# Swapping side chains in an antibody against a DUF488 protein

The starting design was an antibody Fv modelled against a DUF488 domain-containing protein from Pseudomonadota, where it sat across the end of a helix and the loop that follows. All structures and binding outcomes here were predicted by computer, not measured.

Target: MKTSYFAKYKNGDGAISIATYPPRYLRGKIVSYPPLAPQFNFRIPYDEYVVKYQEQLSKLDPQKVWDDLHQLANGAEPVLLCYEAPPFDKVNFCHRFMAAEWLEKELGAKIIEWTPNTYQYKDWK

Starting design: VH: EVQLVQSGAEVKKPGESLKISCKGSGYTSDVYRMHWVRQAPGQRLEWMGSINAQDGEPAYNQKFKDRFVFSLDTSVSTAYLQISSLKAEDTAVYYCARNRHAALAYWGQGTTVTVSS VL: DIQMTQSPSSVSASVGDRVTITCSASQGIGNDLNWYQQKPGKAPKLLIYHAKKLASGVPSRFSGSGSGTDFTLTISSLQPEDFATYYCQYYYLSSSTFGGGTKLEIK

Predicted starting complex, target first:
Amino acid sequence: MKTSYFAKYKNGDGAISIATYPPRYLRGKIVSYPPLAPQFNFRIPYDEYVVKYQEQLSKLDPQKVWDDLHQLANGAEPVLLCYEAPPFDKVNFCHRFMAAEWLEKELGAKIIEWTPNTYQYKDWK
Amino acid sequence: EVQLVQSGAEVKKPGESLKISCKGSGYTSDVYRMHWVRQAPGQRLEWMGSINAQDGEPAYNQKFKDRFVFSLDTSVSTAYLQISSLKAEDTAVYYCARNRHAALAYWGQGTTVTVSS
Amino acid sequence: DIQMTQSPSSVSASVGDRVTITCSASQGIGNDLNWYQQKPGKAPKLLIYHAKKLASGVPSRFSGSGSGTDFTLTISSLQPEDFATYYCQYYYLSSSTFGGGTKLEIK
């Protein structure tokens, strides 16, 4: 399983949106997985966002989420997509890394970002 | 039902090697880590490390990185612990354990290893 | 490295007693703490995960509390089958450490 962002991952294989609203040009073309989209007012500071998103994830079964994502990818490797491009900080952040860290922690999964070598999401934790 | 079945007890001499197996059943997912935990007689649980089922990459506790090798054969759903150059202090029960929810939810019955001259 | 310290090392109690066991981490670990029960000659059994969440099939007399560095396992009404050694565990990604254990003896 991988993560990426809409502007970078353009080939469509295994693409699954975890954004609340996918880009207009992908409307009707991209599969969404709403349980991993923010279920709260996501226009809030980073520290508050982390708490709310972790609470949302704590209500989910990580194995069911993993199985659902693979079913939605229909034989391809799932690639979880949202908007934000690196570099990340407390102003420019994305829940896709919180979802990935949660799956890695809970399941022992290995999840990588498909990005240029310059992304630095681990440096600001 | 998830089950982990370990190979039988081993009696060895110092300097010998052994390989413990841990066969899993009741799950089809390859997204997990298999952990190894040691318990010497009358002692605490000691985490040895784990192996990632997806790619076979091990992570070792620093104490166990020299003579201890984890491996996984996904074709038969079996994890292995290999111990080389056995020492008397390797006398212990060795458990395999599988994670769920960042916890060791499933445990093998343990393999008793006795190393004596 | 994170060290886990359990206390007491042993406790003696009667059936029906409320028992508390503590676990301290050498630095903050959030809720990345699990509790296990081990009976003599048996593999450990998961009781509590994420510091406070009860594992499937575990009686409700068991509960976990705490966060950060200080954690408590509570047995609200001790039963004869609760004679065991209890371990806390720090578990985070590919890293883990067990506490030294607390042996619970029934009077």
């Amino acid at each position: 399983m991988k993560t990426s962002y809409f502007a970078k991952y353009k080939n469509g294989d295994g693409a699954i949106s975890i954004a609340t609203y996918p880009p207009r040009y992908l409307r009707g073309k991209i599969v969404s997985y709403p349980p991993l989209a923010p279920q709260f007012n996501f226009r809030i500071p980073y520290d508050e966002y982390v708490v709310k998103y972790q609470e949302q994830l704590s209500k989910l079964d990580p194995q069911k989420v993993w199985d659902d994502l693979h079913q939605l990818a229909n034989g391809a490797e799932p690639v979880l997509l949202c908007y934000e491009a690196p570099p990340f900080d407390k102003v420019n952040f994305c829940h896709r890394f919180m979802a990935a860290e949660w799956l890695e922690k809970e399941l022992g999964a290995k999840i990588i970002e498909w990005t240029p070598n310059t992304y630095q999401y681990k440096d600001w934790k | 039902e998830v089950q982990l079945v370990q190979s039988g007890a081993e009696v060895k001499k110092p300097g010998e090697s052994l390989k413990i197996s841990c066969k899993g059943s009741g799950y089809t997912s390859d997204v997990y880590r298999m952990h190894w935990v040691r318990q010497a007689p009358g002692q605490r649980l000691e985490w040895m490390g784990s192996i990632n089922a997806q790619d076979g990459e091990p992570a070792y506790n620093q104490k166990f990185k020299d003579r201890f090798v984890f491996s996984l054969d996904t074709s038969v759903s079996t994890a292995y612990l290999q111990i080389s150059s056995l020492k008397a202090e390797d006398t212990a029960v060795y458990y395999c354990a599988r994670n769920r929810h960042a916890a060791l939810a499933y445990w093998g019955q343990g393999t008793t290893v006795t190393v004596s001259s | 490295d994170i060290q886990m310290t359990q206390s007491p090392s042993s406790v003696s109690a009667s059936v029906g007693d409320r028992v508390t066991i503590t676990c301290s981490a050498s630095q903050g670990i959030g809720n990345d703490l699990n509790w296990y029960q081990q009976k003599p000659g048996k593999a450990p059994k998961l009781l509590i995960y994420h510091a406070k969440k009860l594992a499937s099939g575990v009686p409700s007399r068991f509960s976990g509390s705490g966060s950060g560095t200080d954690f408590t396992l509570t047995i609200s009404s001790l039963q004869p089958e609760d004679f065991a050694t209890y371990y806390c565990q720090y578990y985070y990604l590919s890293s883990s450490t067990f506490g030294g254990g607390t042996k619970l003896e029934i009077k």

Numbering runs sequentially along each chain. Binder residues are marked VH or VL, and unmarked residues belong to the target.

On the helix, VL Asp32 formed a salt bridge with Lys105, while VL Tyr92 and VL Leu93 rested against the same lysine. Glu106 made hydrogen bonds with VL His50, VH Asn99, VH His101 and VH Ala102. The first two VH binding loops covered the stretch from Leu107 to Lys110. This design was the first baseline, meaning the best design so far, on which each mutant was built and against which it was judged.

## 1. VH V31P

Carrying VH V31P, the binder was predicted to bind worse than the baseline. VH Val31 had nestled against Trp66, Leu107 and Ala109, a hydrophobic patch suited to a branched aliphatic side chain. Proline may have distorted the loop, but the mutant could not be placed reliably enough to tell.

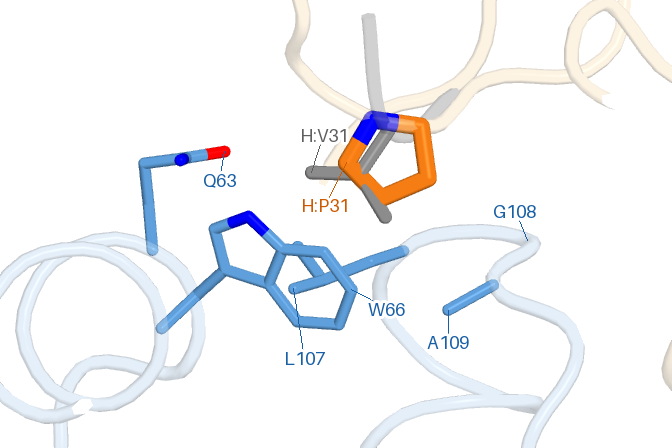
VH V31P is shown near Trp66, Leu107 and Ala109, with the old side chain gray, the new one orange and target residues blue. Each close-up shows one of several predicted models, with close polar atoms joined by dashes; some don't hold up in repeat predictions, and the text doesn't count them.

## 2. VH N52E

If tested, VH N52E was expected to come out far behind the baseline. VH Asn52 had hydrogen-bonded to the backbone of Gly108, and no trustworthy arrangement emerged for the glutamate. One possibility is that a negative charge sat poorly beside the loop's carbonyl oxygens.

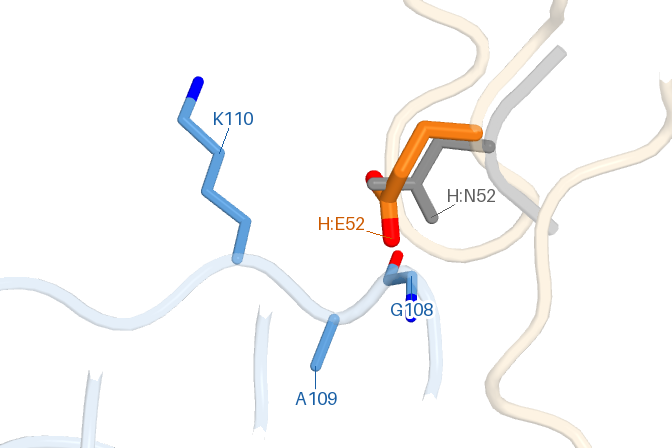
VH N52E is shown beside Gly108, Ala109 and Lys110.

## 3. VL Y92W

Given VL Y92W, the model expected greatly diminished binding. VL Tyr92 had hydrogen-bonded to Glu101 and lain against Lys105. The bulkier indole may not have fitted beside the helix, although the mutant's position was too uncertain to confirm this.

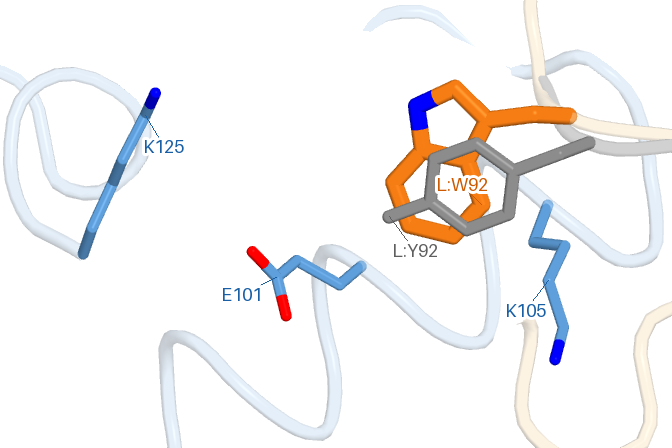
VL Y92W is shown with Glu101, Lys105 and Lys125.

## 4. VH D55N

For the VH D55N mutant, predicted binding was far weaker. The swap removed the charge with which VH Asp55 had formed a salt bridge to Lys110. Without a dependable structure, it remained unclear whether that loss or the new amide itself was responsible.

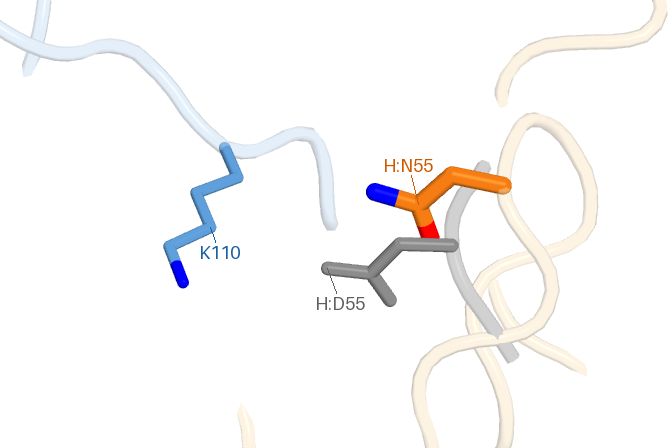
VH D55N is shown next to Lys110.

## 5. VL H50N

With VL H50N, the binder was predicted to bind much worse than the baseline. VL His50 had hydrogen-bonded to Glu106. The shorter asparagine perhaps could not reach that partner, though the model offered no reliable geometry to check.

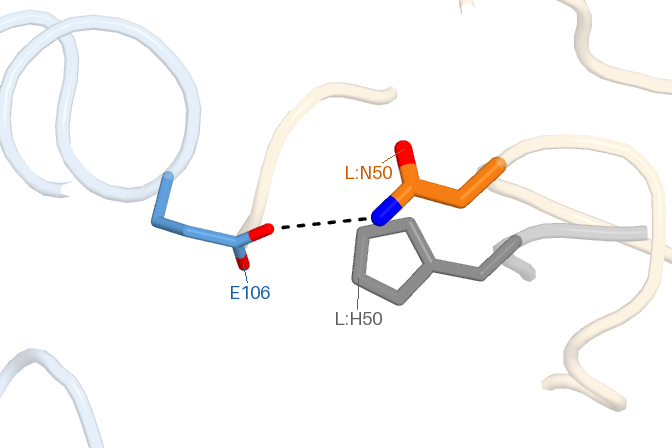
VL H50N is shown next to Glu106.

## 6. VL L93I

In a test, VL L93I was expected to finish ahead of the baseline. Both side chains lay against Glu104 and Lys105, so the contacts did not explain the gain. Isoleucine branches closer to the backbone and may have fitted the helix surface more snugly. This mutant became the baseline.

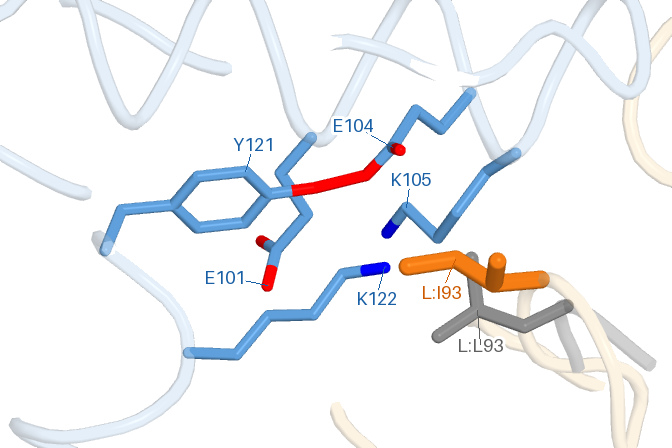
VL L93I is shown with Glu101, Glu104 and Lys105.

## 7. VH R33K/Q54Y and VL I93A

Given VH R33K/Q54Y with VL I93A, the model anticipated sharply reduced binding. VH Arg33 had leaned on Gly108, VH Gln54 had grazed Trp66 and Ala109, and VL Ile93 had covered Glu104 and Lys105. Alanine plausibly gave up useful packing, but with simultaneous swaps and no settled structure, none could be blamed alone.

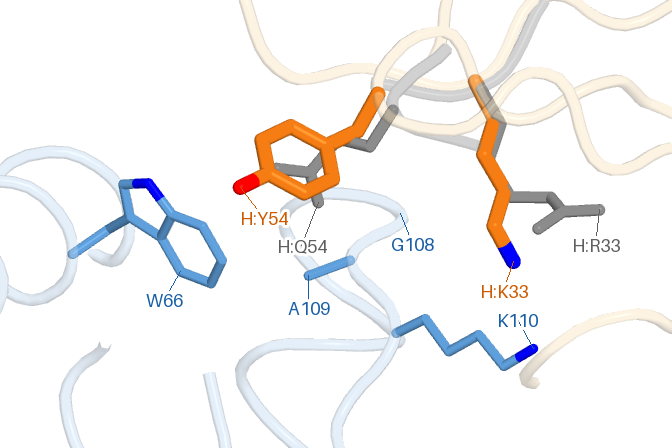
VH R33K/Q54Y is laid onto the earlier design's pose near Trp66, Gly108, Ala109 and Lys110.

## 8. VH D55G

For VH D55G, computed binding was essentially no different. The salt bridge to Lys110 disappeared, but VH Glu57 came to rest against that lysine and may have compensated. Losing the bridge therefore seemed insufficient to explain VH D55N, although that swap was made on an earlier baseline. VH Asp55 was retained.

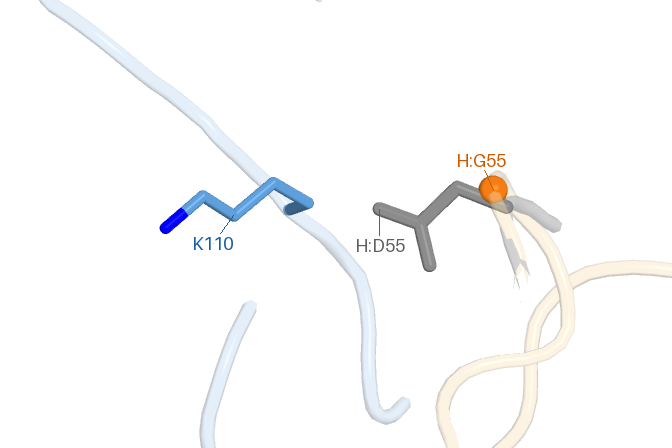
VH D55G is shown beside Lys110.

## 9. VH N52G and VL H50N/Y91F

Carrying VH N52G and VL H50N/Y91F, the binder was predicted to bind far worse. In this baseline, VH Asn52 had only brushed Gly108 through Lys110, VL Tyr91 had skimmed Lys105, and VL His50 had bonded to Glu106. The mutant found no convincing placement. VL H50N, already damaging alone, was a likely contributor.

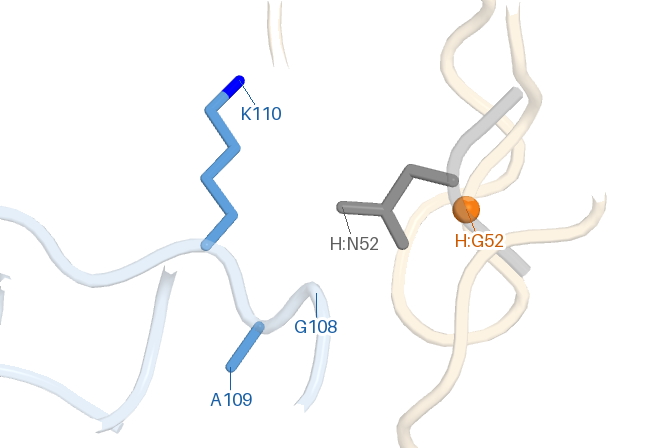
VH N52G is shown with Gly108, Ala109 and Lys110.

## 10. VL D32E

If tested, VL D32E was expected to fall behind the baseline. Both acids formed a salt bridge with Lys105, leaving no obvious explanation in the contacts. Glutamate's extra methylene may have made the same pairing more costly to hold in place.

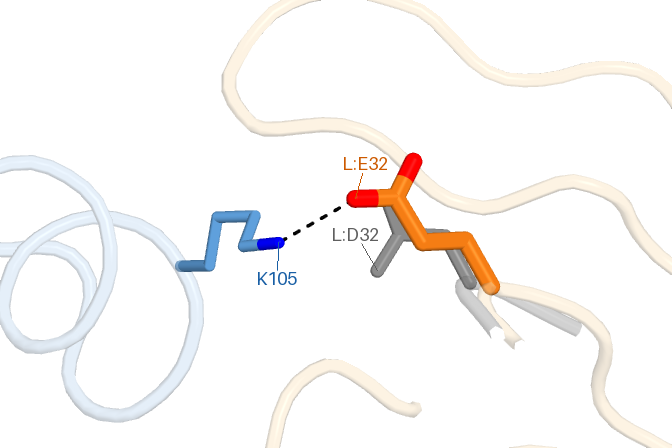
VL D32E is shown beside Lys105.

## 11. VH G56L/H101R and VL S95T

Given VH G56L/H101R with VL S95T, the model expected improved binding. VH Arg101 kept the histidine's packing against Pro62 and its backbone hydrogen bond with Glu106, while a second hydrogen bond to that glutamate became a salt bridge. Elsewhere, VH Ala102 gained packing against Glu106 and VL Ile93 against Glu101, while VH Tyr32 lost its backbone bond to Leu107.

Neither of the other swapped positions touched the target steadily, before or after. The new charge pair was thus a plausible cause, but no mutant isolated it. All three swaps entered the baseline.

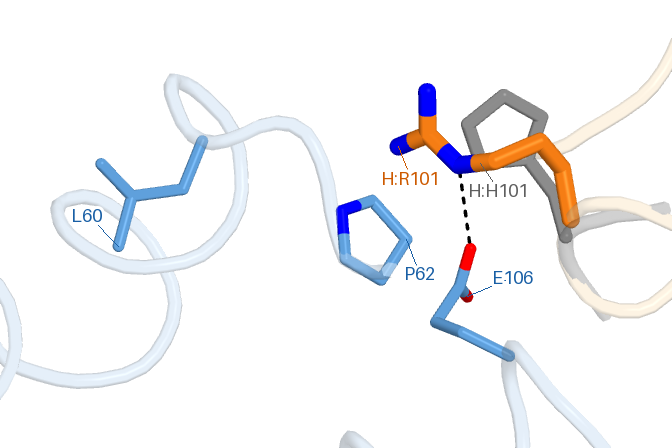
VH H101R is shown with Leu60, Pro62 and Glu106.

## 12. VH N52R

For VH N52R, the modelled interface bound better. The hydrogen bond to Gly108 gave way to packing against Lys110, despite bringing two positive charges close together. VH Asn99 gained a bond to the Glu106 backbone, and VH Gln54 lost its packing against Trp66. Nearby VH Asp55 may have softened the repulsion enough for the long side chain's packing to pay off. The swap was carried forward.

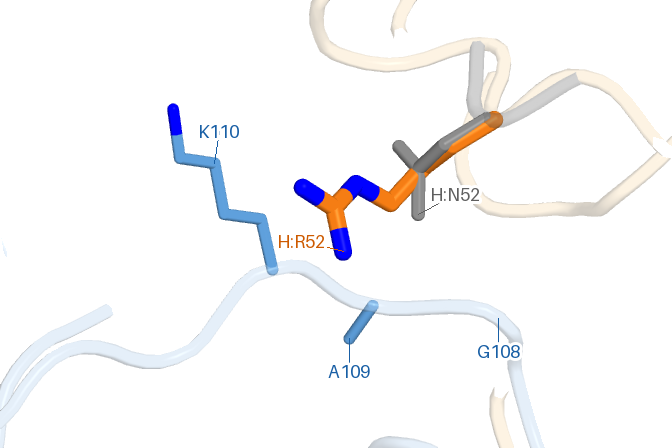
VH N52R is shown near Gly108, Ala109 and Lys110.

## 13. VH R101Y and VL Y91E/I93N

With VH R101Y and VL Y91E/I93N, the binder was predicted to bind much worse. VH Tyr101 gained a hydrogen bond to Asp61 but gave up the salt bridge to Glu106. VL Glu91 made no lasting contact, VL Asn93 merely grazed Lys105, and VL Tyr92 lost its hold on Glu101. A looser grip along the helix probably accounted for the decline, though each swap's share was unknown.

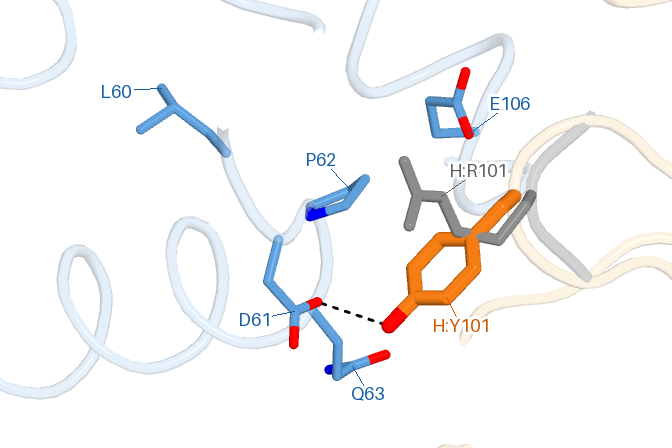
VH R101Y is shown with Asp61, Pro62 and Glu106.

## 14. VL Y92E

In a test, VL Y92E was expected to come out about level with the baseline. Tyrosine's hydrogen bond to Glu101 and packing against Glu101 and Lys105 were exchanged for a salt bridge to Lys105. VL Tyr91 also settled against Lys105, and VH Arg101 against Glu106. Gains and losses apparently balanced, and the baseline kept its tyrosine.

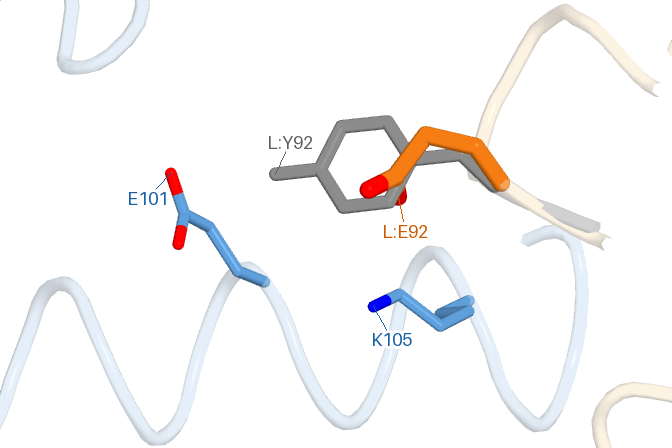
VL Y92E is shown with Glu101 and Lys105.

## 15. VH D55E

Given VH D55E, the model expected severely diminished binding. The glutamate still lay against Lys110 but no longer formed the salt bridge, while VH Arg52 added contact with Ala109. Since glycine had been tolerated earlier, the longer side chain may have fitted poorly, or the bridge may have mattered more with VH Arg52 nearby.

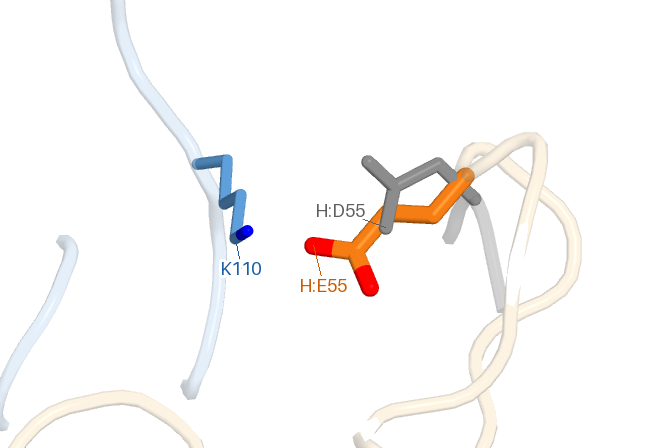
VH D55E is shown next to Lys110.

## 16. VL Y91H

For VL Y91H, predicted binding was weaker. Both rings made only glancing contact with Lys105, but VH Asn99 lost a hydrogen bond to the Leu107 backbone. This suggested an indirect role, with the tyrosine perhaps supporting the third VH binding loop.

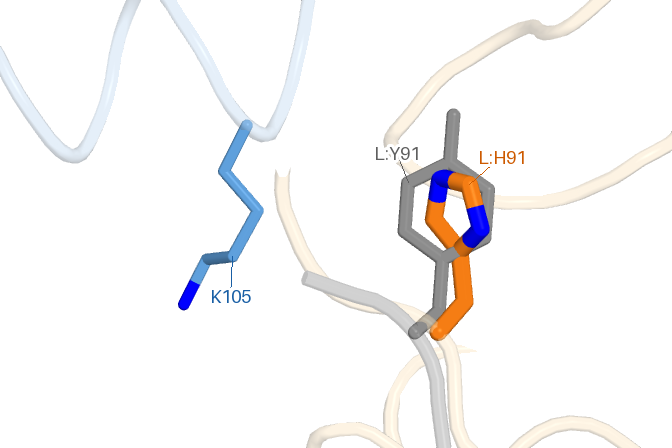
VL Y91H is shown near Lys105.

## 17. VH R52Y

Carrying VH R52Y, the binder was predicted to bind far worse than the baseline. The ring spread over Gly108, Ala109 and Lys110, and VH Arg33 gained a bond to the Gly108 backbone. However, VH Gln54 and VH Asn99 lost their bonds to the backbones of Lys110 and Glu106, respectively, and VL Asp32 lost packing against Lys105. Accommodating the rigid ring may have shifted the wider interface.

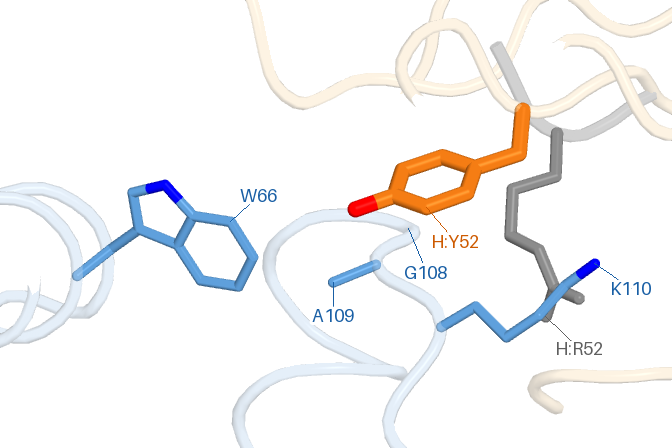
VH R52Y is shown with Trp66, Gly108, Ala109 and Lys110.

## The resulting design

The best design was mutant 12, which combined VH N52R/G56L/H101R with VL L93I/S95T. It was predicted to bind far better than the starting design, and its interface was modelled with confidence.

Final design: VH: EVQLVQSGAEVKKPGESLKISCKGSGYTSDVYRMHWVRQAPGQRLEWMGSIRAQDLEPAYNQKFKDRFVFSLDTSVSTAYLQISSLKAEDTAVYYCARNRRAALAYWGQGTTVTVSS VL: DIQMTQSPSSVSASVGDRVTITCSASQGIGNDLNWYQQKPGKAPKLLIYHAKKLASGVPSRFSGSGSGTDFTLTISSLQPEDFATYYCQYYYISTSTFGGGTKLEIK

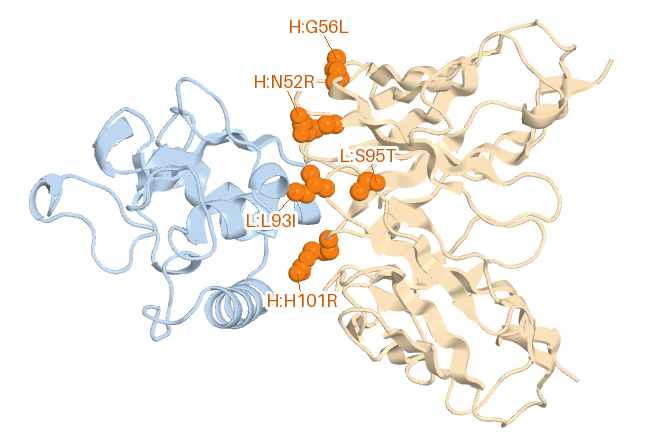
The whole final complex is shown with the target pale blue, the binder pale orange and side chains that differ from the start as orange spheres.

## What this target wants from a binder

The predictions favored a close polar grip on Lys105 and Glu106. Lys105 was best served by a short acid, VL Asp32. Glu106 was held by VL His50, by VH Asn99 at its backbone, and by the positive VH Arg101, whose benefit was seen only alongside other swaps.

Around that core, they favored branched hydrophobic side chains: VH Val31 on the Trp66 patch and VL Ile93 on the helix. Tyrosine was preferred to histidine at VL position 91, while tyrosine or glutamate served at VL position 92. Near Lys110, the preferred pairing was long, flexible VH Arg52 with short, acidic VH Asp55.

In VH, the predictions argued against proline at 31, glutamate or tyrosine at 52, and asparagine or glutamate at 55. In VL, they disfavored glutamate at 32, asparagine at 50 and tryptophan at 92. Several of those swaps looked conservative, suggesting that reach and shape mattered as much as charge on this surface.